Engineer: How does a small helical protein grip a stretch of beta sheet where exposed hydrophobic side chains lie among charged ones? The site is on the FDX-ACB domain of the phenylalanine--tRNA ligase beta subunit from Bacillus cereus.

The target is: PRFPSMTRDMAVVVTKETKAGEMKQVIAEAGGELLKDVTLFDLYEGEKMEEGKKSLAFSMTYFDAERTLTDEEVTEAHNRVLTTVEEKFGAELR

The starting minibinder is: QAAPRADVEPDPRVLRLLLEAFERQYGRPPTPEEQRIVDAALYFQAARRGLGFSGQEAQAAAREGYPDVADQAVIILLETYIEVYEEEQ

In silico complex, binder last:
């Protein structure tokens, strides 16, 4: 991009039945126009997890084609994402 | 600290799935130079699974071990790897 981007990560614990693709779509919608990319880069179901749970980690990239974003507006968008996944999926933020 | 234990034997299944993920994404096998992207993702998985690192710790370890590889390339490959992995489950 022509202007600097900002990246934020989110790590959550969810039930094994939770569909990561649905979460990805909800994240993209919640982040709005500033959120340009959502990537699931880690899925952990190993023996260190609580029974019936898995861990997912997403990387979010925020930018605008016309200007540099402030940390405050990116933080606000990211907080909407965090709140939305907690509410819709019962996700436990880590 | 991943470096002293970076000699954990690569899991052949993980390597195979990473190569399948690369081919899904790019339509061809990696060139020798692009193999570095696959190697960084393989190291991420070894740290995550073999050393018990968290996802953030494994990502940091991959950056440190492969500073010549763009973070974004590794992250995108890991996403496709997860899709391929889940299709085989």
């Amino acid at each position: 991009p022509r202007f600097p981007s900002m990246t934020r990560d989110m790590a959550v614990v969810v039930t094994k039945e939770t569909k990561a693709g649905e979460m990805k779509q909800v994240i993209a919608e919640a982040g709005g126009e500033l959120l340009k990319d959502v990537t699931l880069f880690d899925l952990y179901e190993g023996e260190k997890m609580e029974e019936g749970k898995k861990s997912l980690a997403f990387s979010m990239t925020y930018f605008d084609a016309e200007r540099t974003l402030t940390d405050e507006e990116v933080t606000e968008a990211h907080n909407r994402v965090l709140t939305t996944v907690e509410e819709k999926f019962g996700a436990e933020l880590r | 600290q991943a470096a002293p234990r970076a000699d954990v034997e690569p899991d052949p299944r993980v390597l195979r799935l990473l190569l399948e993920a690369f081919e899904r994404q790019y339509g061809r096998p990696p060139t020798p130079e692009e193999q570095r992207i696959v190697d960084a993702a393989l190291y991420f998985q070894a740290a995550r699974r073999g050393l018990g690192f968290s996802g953030q710790e494994a990502q940091a370890a991959a950056r440190e071990g492969y500073p010549d590889v763009a973070d974004q390339a590794v992250i995108i490959l890991l996403e496709t790897y997860i899709e391929v992995y889940e299709e085989e489950q």

Analyst: It has to cover the nonpolar surface while leaving nearby charges either water or a partner. The starting binder approaches with helices 2, 3 and 4, mainly along target residues Thr39 to Tyr44. All structures here are models, and all outcomes are predicted by scoring them, not measured.

Engineer: Taking that binder as the baseline, what does Ile75Lys do?

Analyst: The modelled interface deteriorates sharply. Ile75, on helix 4, rests against target Thr39, whereas the mutant cannot be placed with confidence. A charged tip probably suits this covered spot poorly.

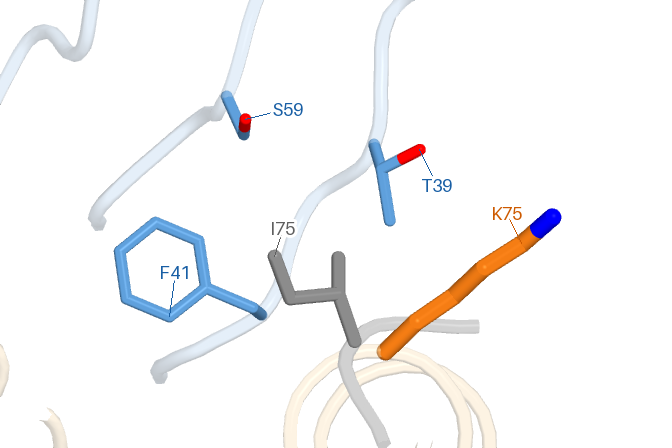
Ile75Lys laid onto the baseline pose near target Thr39, Phe41 and Ser59, with the old side chain gray, the new one orange and target residues blue. Only one of the repeated predictions is pictured each time, with dashes for its possible hydrogen bonds; the description keeps to bonds found in a majority of the models.

Engineer: What about Phe44Tyr+Arg48Glu, on helix 2?

Analyst: That mutant is far inferior by the score and has no reliable pose. In the baseline, binder Phe44 contacts target Phe41 and Asp42, while Arg48 forms a salt bridge with that aspartate and lies against target Tyr44. Glutamate would set one acid against another, a plausible cause, but the added hydroxyl may matter too.

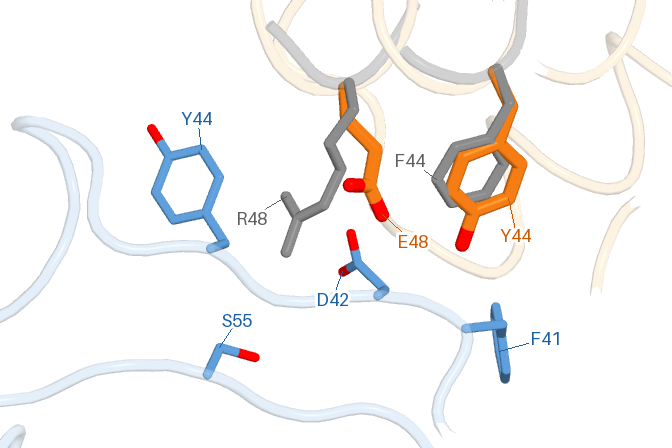
Phe44Tyr+Arg48Glu laid onto the baseline pose, with target Phe41, Asp42 and Tyr44.

Engineer: And Arg49His+Gln56Asn?

Analyst: It is about level by the score, so the baseline stays. On helix 2, Arg49 leans on target Tyr44, but histidine finds no lasting partner. On helix 3, where Gln56 has no consistent contact, asparagine meets target Tyr44 and hydrogen-bonds to the backbone of target Glu45. The binder also sits differently, so this is more than a local exchange.

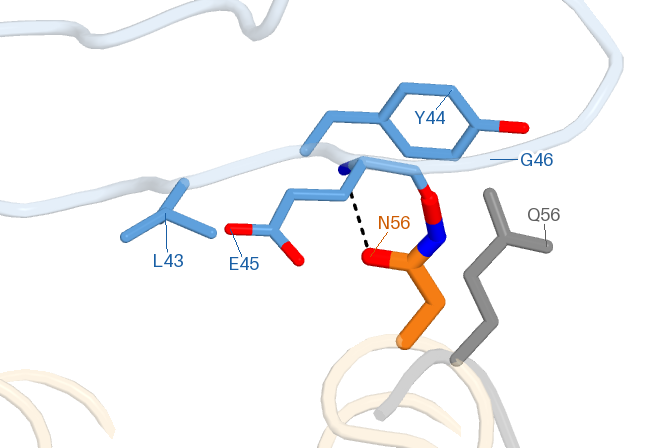
Gln56Asn with the old binder laid onto the new pose, beside target Leu43, Tyr44 and Glu45.

Engineer: How does Glu79Met fare?

Analyst: It is computed to be strongly unfavorable. Glu79, on helix 4, forms a salt bridge with target Lys24, touches target Thr39 and Leu40, and hydrogen-bonds to that leucine's backbone. Methionine has similar reach but no carboxylate, which may be why no dependable pose emerges.

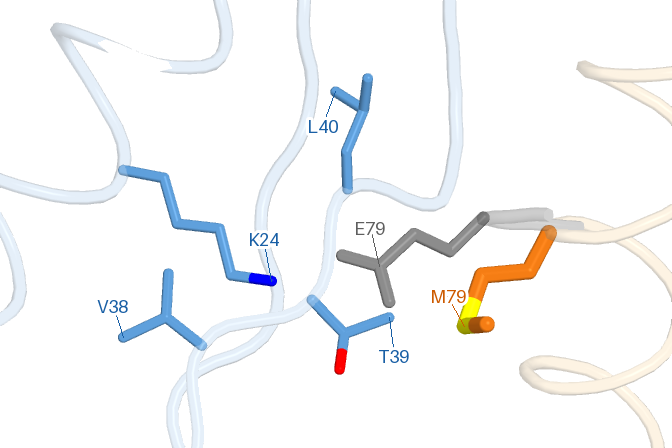
Glu79Met with target Lys24, Thr39 and Leu40.

Engineer: What happens with Gly55Glu?

Analyst: The modelled interface deteriorates. Gly55, on helix 3, only grazes target Asp42. The mutant's placement is uncertain, but a long acidic side chain here could crowd that aspartate or repel it.

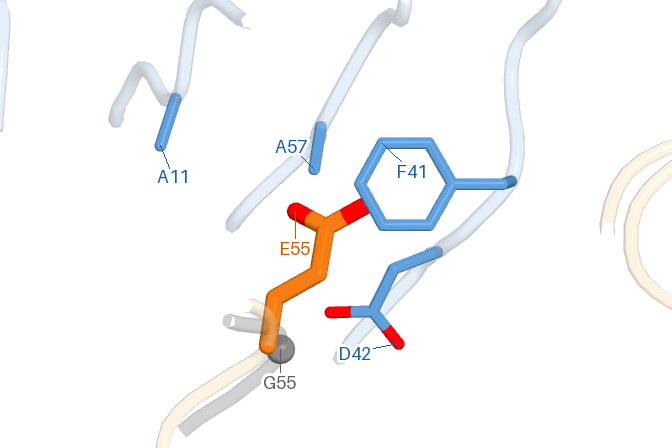
Gly55Glu laid onto the baseline pose near target Phe41, Asp42 and Ala57.

Engineer: And Glu79Trp?

Analyst: By the score it is far inferior, with no trustworthy pose. Tryptophan cannot reproduce glutamate's salt bridge to target Lys24 or accept a hydrogen bond from the target's Leu40 backbone in the same way. Since flexible methionine also fares badly, lost polar chemistry is a likelier shared cause than bulk.

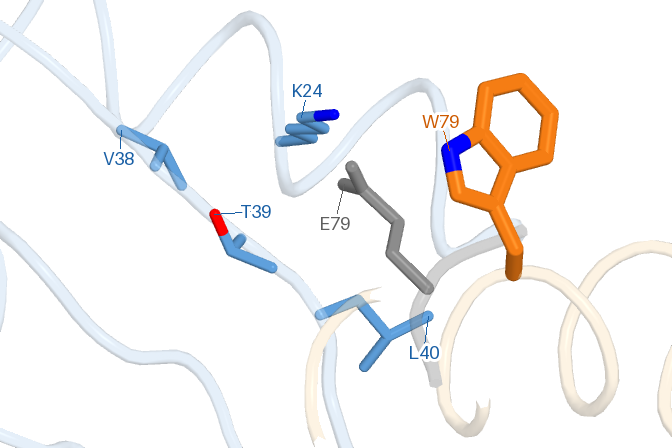
Glu79Trp laid onto the baseline pose near target Lys24, Thr39 and Leu40.

Engineer: What does Leu78Ile give?

Analyst: A large deterioration of the modelled interface. Leu78, on helix 4, sits against target Phe41, and the mutant has no settled placement. Isoleucine is the same size but branches nearer the backbone, so shape or helix preference may matter as much as hydrophobicity.

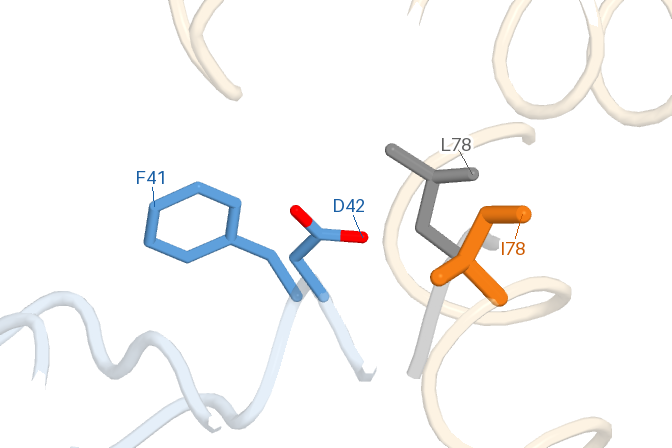
Leu78Ile with target Phe41 and Asp42.

Engineer: How about Glu86Asp?

Analyst: It is computed to be very unfavorable. Glu86, late in helix 4, touches target Leu43, while the mutant cannot be positioned reliably. Aspartate keeps the charge but is shorter and less suited to helices. That may contribute, though the contact alone does not explain so large an effect.

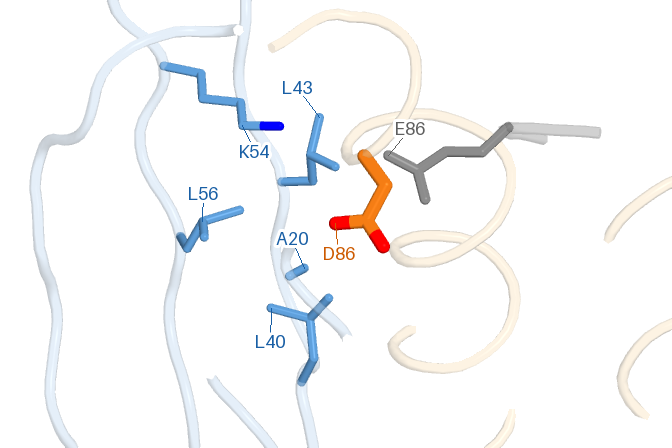
Glu86Asp laid onto the baseline pose near target Leu40, Leu43 and Lys54.

Engineer: And Gly55Ala?

Analyst: The modelled interface improves greatly, and this mutant becomes the baseline. Where glycine hardly reaches target Asp42, alanine's methyl group settles against it, although binder Glu86 loses its contact with target Leu43. Alanine probably fills a small gap and may also steady helix 3.

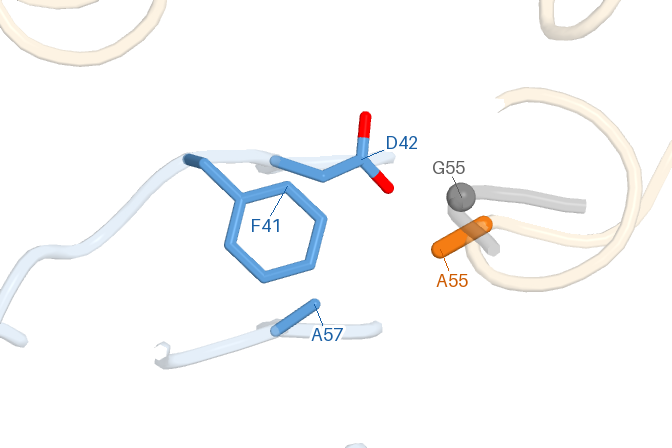
Gly55Ala with target Phe41, Asp42 and Ala57.

Engineer: From there, what does Ala55Leu+Glu79Ile do?

Analyst: It is far inferior by the score. The binder adopts another pose, with position 55 moving from target Asp42 to target Leu43. Ile79 keeps none of glutamate's contacts with target Lys24, Thr39 and Leu40. Replacing Glu79 is costly in other mutants, so this pair cannot tell us whether leucine alone would fit at 55.

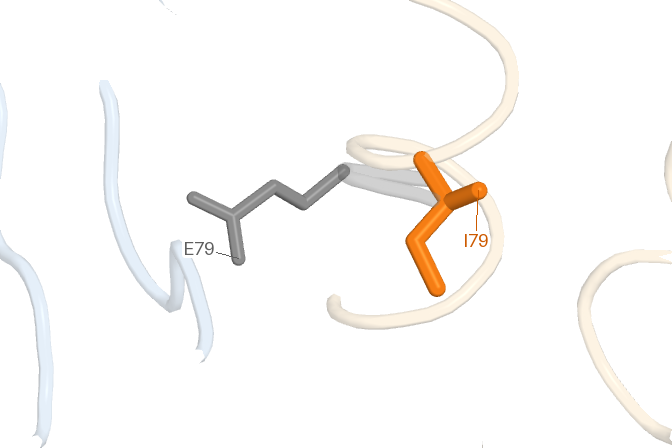
Glu79Ile with the old binder laid onto the new pose and no target residue near enough to draw.

Engineer: What about Gln59Arg?

Analyst: That change is computed to be favorable and is carried forward. Gln59, on helix 3, lies against target Phe41. Arginine keeps that contact and adds a salt bridge to target Asp9 and a hydrogen bond to target Ser59. Its long stem seems to cover the ring while its charged tip reaches polar partners.

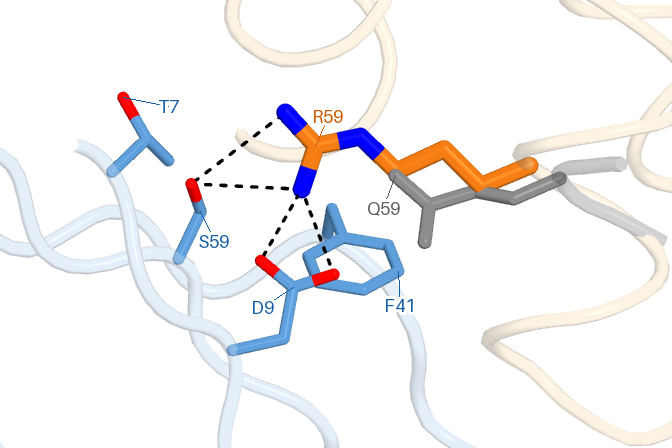
Gln59Arg with target Asp9, Phe41 and Ser59.

Engineer: How does Glu86His compare?

Analyst: The score is essentially unchanged, and the change is not kept. In this baseline Glu86 again touches target Leu43, while histidine makes no persistent contact. Neither that contact nor the negative charge appears essential.

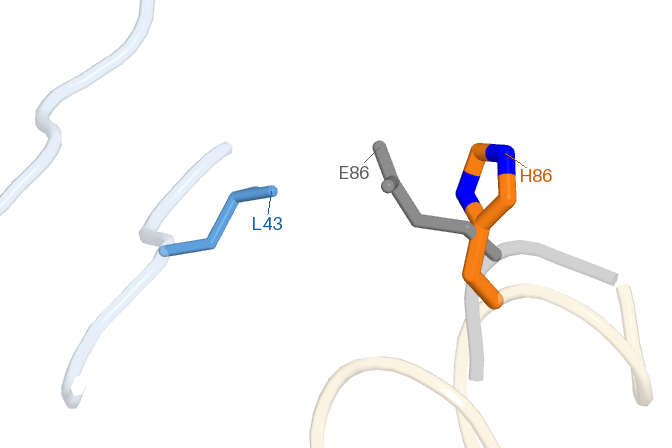
Glu86His with target Leu43.

Engineer: And Arg48Met+Ile75Ser?

Analyst: The modelled interface deteriorates severely, leaving no convincing pose. Methionine cannot keep Arg48's salt bridge to target Asp42, and serine offers much less nonpolar surface where Ile75 meets target Thr39 and Phe41. Either loss, or both, could be responsible.

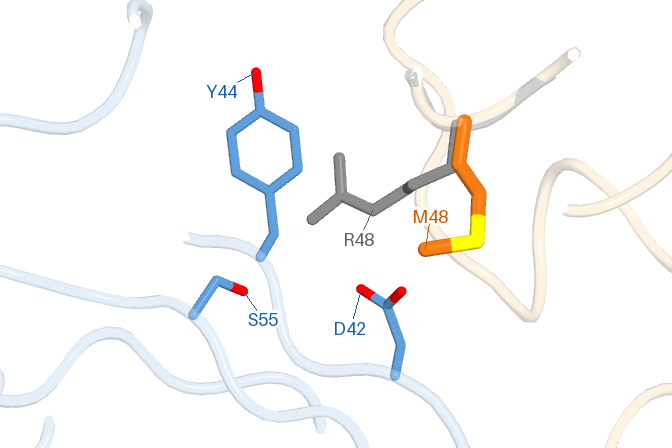
Arg48Met laid onto the baseline pose near target Asp42, Tyr44 and Ser55.

Engineer: What does Leu42Asn do?

Analyst: It is computed to be roughly neutral, so the baseline stands. Neither side chain at this helix 2 position holds a contact with the target, which probably explains the indifference to such different chemistry.

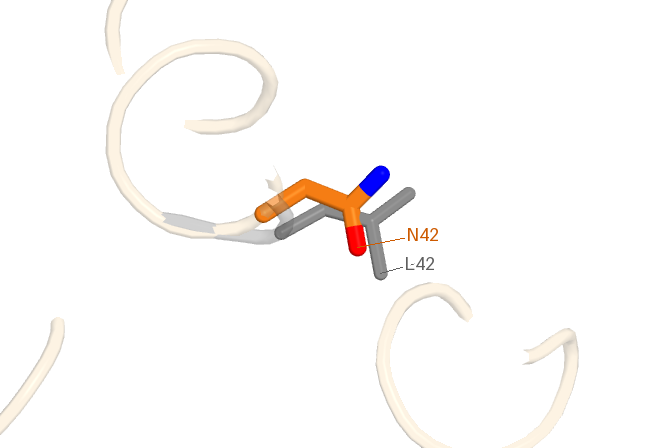
Leu42Asn, with no target residue near enough to draw.

Engineer: How about Gln56Arg?

Analyst: It roughly ties with the baseline by the score and is not adopted. Gln56 skims target Asp9, Ala11 and Arg94, and arginine only brushes the last of these. Contacts so light seem to leave little to gain or lose.

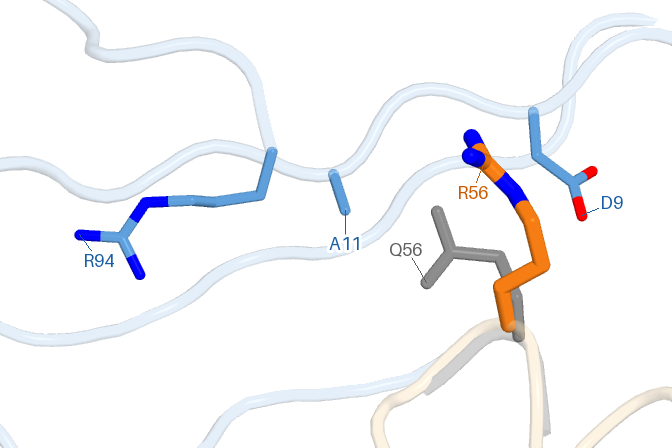
Gln56Arg with target Asp9, Ala11 and Arg94.

Engineer: What happens with Ile75Leu+Glu86Gln?

Analyst: This mutant is superior by the score, and both changes enter the baseline. Leu75 retains contact with target Thr39 and Phe41 and also reaches target Ser59, while Gln86 touches target Leu43 more faintly than glutamate does. Elsewhere, binder Gln72 gains a hydrogen bond to target Asp37, and binder Arg48 leaves target Tyr44. Leucine may fit the sheet more snugly, but neither change appears alone, so the credit cannot be assigned.

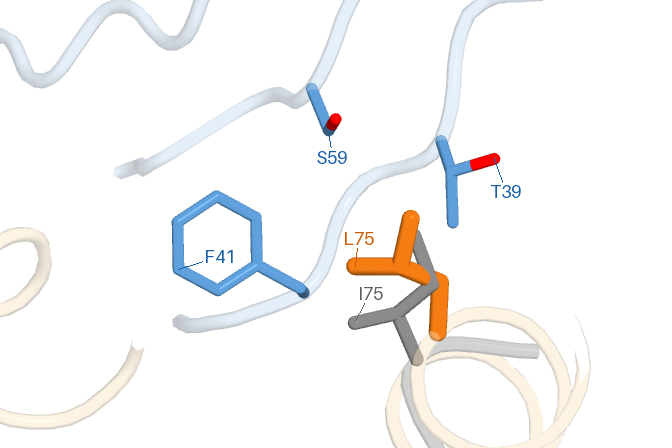
Ile75Leu with target Thr39, Phe41 and Ser59.

Engineer: And Ile82Asn?

Analyst: It is computed to be highly unfavorable. Ile82, on helix 4, spans target Leu40, Phe41, Asp42 and Leu43, whereas asparagine reaches only Leu43. Binder Arg49 also loses the salt bridge to target Asp42 and the hydrogen bond to the target's Leu43 backbone that it has in this baseline. Renewed packing of binder Arg48 on target Tyr44, and of binder Gln86 on target Leu43, does not compensate. This central spot apparently needs nonpolar bulk.

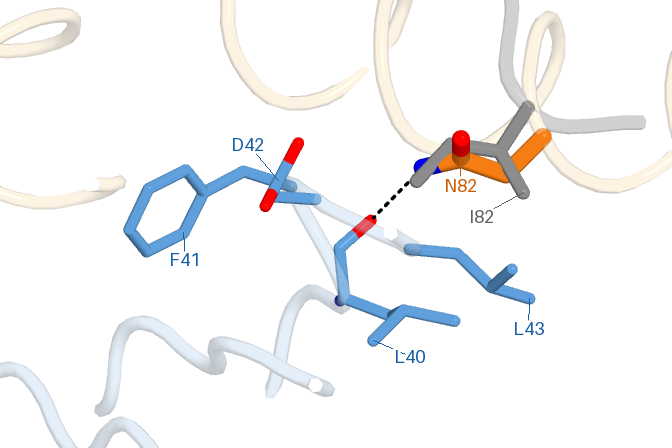
Ile82Asn with target Leu40, Phe41, Asp42 and Leu43.

Engineer: How does Leu78Arg fare?

Analyst: The modelled interface deteriorates drastically, and the binder's placement becomes uncertain. Arginine puts a long, charged side chain where leucine meets target Phe41. Together with the isoleucine result, this suggests a close fit that depends on leucine's shape.

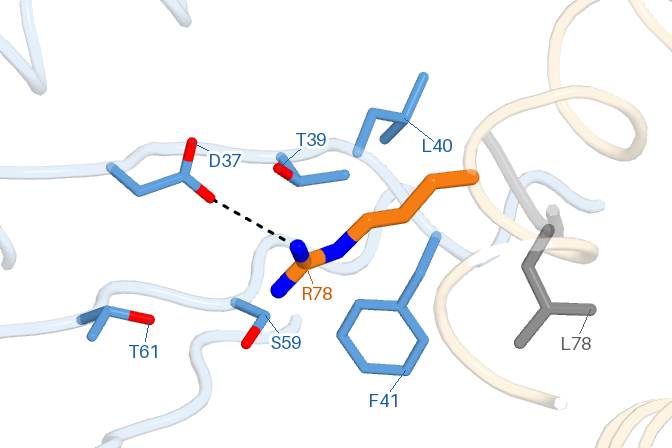
Leu78Arg with target Thr39, Phe41 and Ser59.

Engineer: What about Gln56Lys+Leu75Tyr?

Analyst: It is far inferior by the score. In this baseline Gln56 hydrogen-bonds to the backbone of target Arg94, but lysine lies against target Phe41 instead. Tyr75 keeps none of leucine's contacts with target Thr39, Phe41 and Ser59. The pose shifts, and binder Arg59 loses its links to target Asp9 and Ser59. The ring may be too large for position 75, although lysine could share the blame.

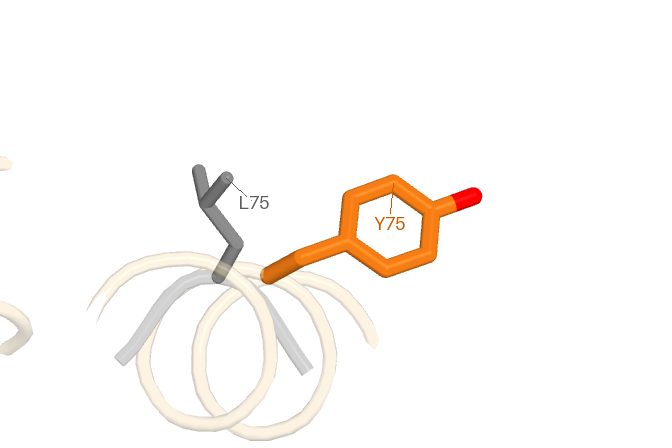
Leu75Tyr with the old binder laid onto the new pose and no target residue near enough to draw.

Engineer: Which design ranks highest overall?

Analyst: The one carrying Gly55Ala+Gln59Arg+Ile75Leu+Glu86Gln. It is far superior to the start by the score, and its interface is predicted with confidence.

Its sequence is: QAAPRADVEPDPRVLRLLLEAFERQYGRPPTPEEQRIVDAALYFQAARRGLGFSAQEARAAAREGYPDVADQAVLILLETYIEVYQEEQ

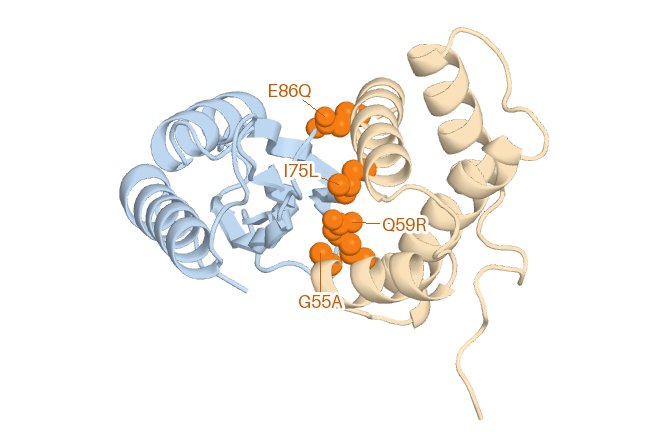
The whole final complex, with the target pale blue, the binder pale orange and side chains that differ from the start as orange spheres.

Engineer: So what does this target want from a binder?

Analyst: The predictions favor closely fitted nonpolar side chains over target Thr39 to Leu43, centered on Phe41. On the binder, that means leucine at 78, isoleucine at 82, an aliphatic residue such as leucine at 75, and alanine in preference to glycine or glutamate at 55. Binder Phe44 joins this patch, though its own contribution is not isolated.

Around the patch, they favor complementary charges: binder Glu79 for target Lys24 and the Leu40 backbone, binder Arg59 for target Asp9 and Ser59, and binder Arg48 and Arg49 for target Asp42. The case for those last arginines rests mainly on modelled contacts, since neither is changed alone.

The predictions disfavor hydrophobic replacements at binder position 79, lysine at 75, arginine at 78 and asparagine at 82. Even conservative changes can be costly, as with isoleucine at 78 or aspartate at 86. There appears to be more freedom at the margins, where the binder tolerates asparagine at 42, arginine at 56, and histidine or glutamine at 86.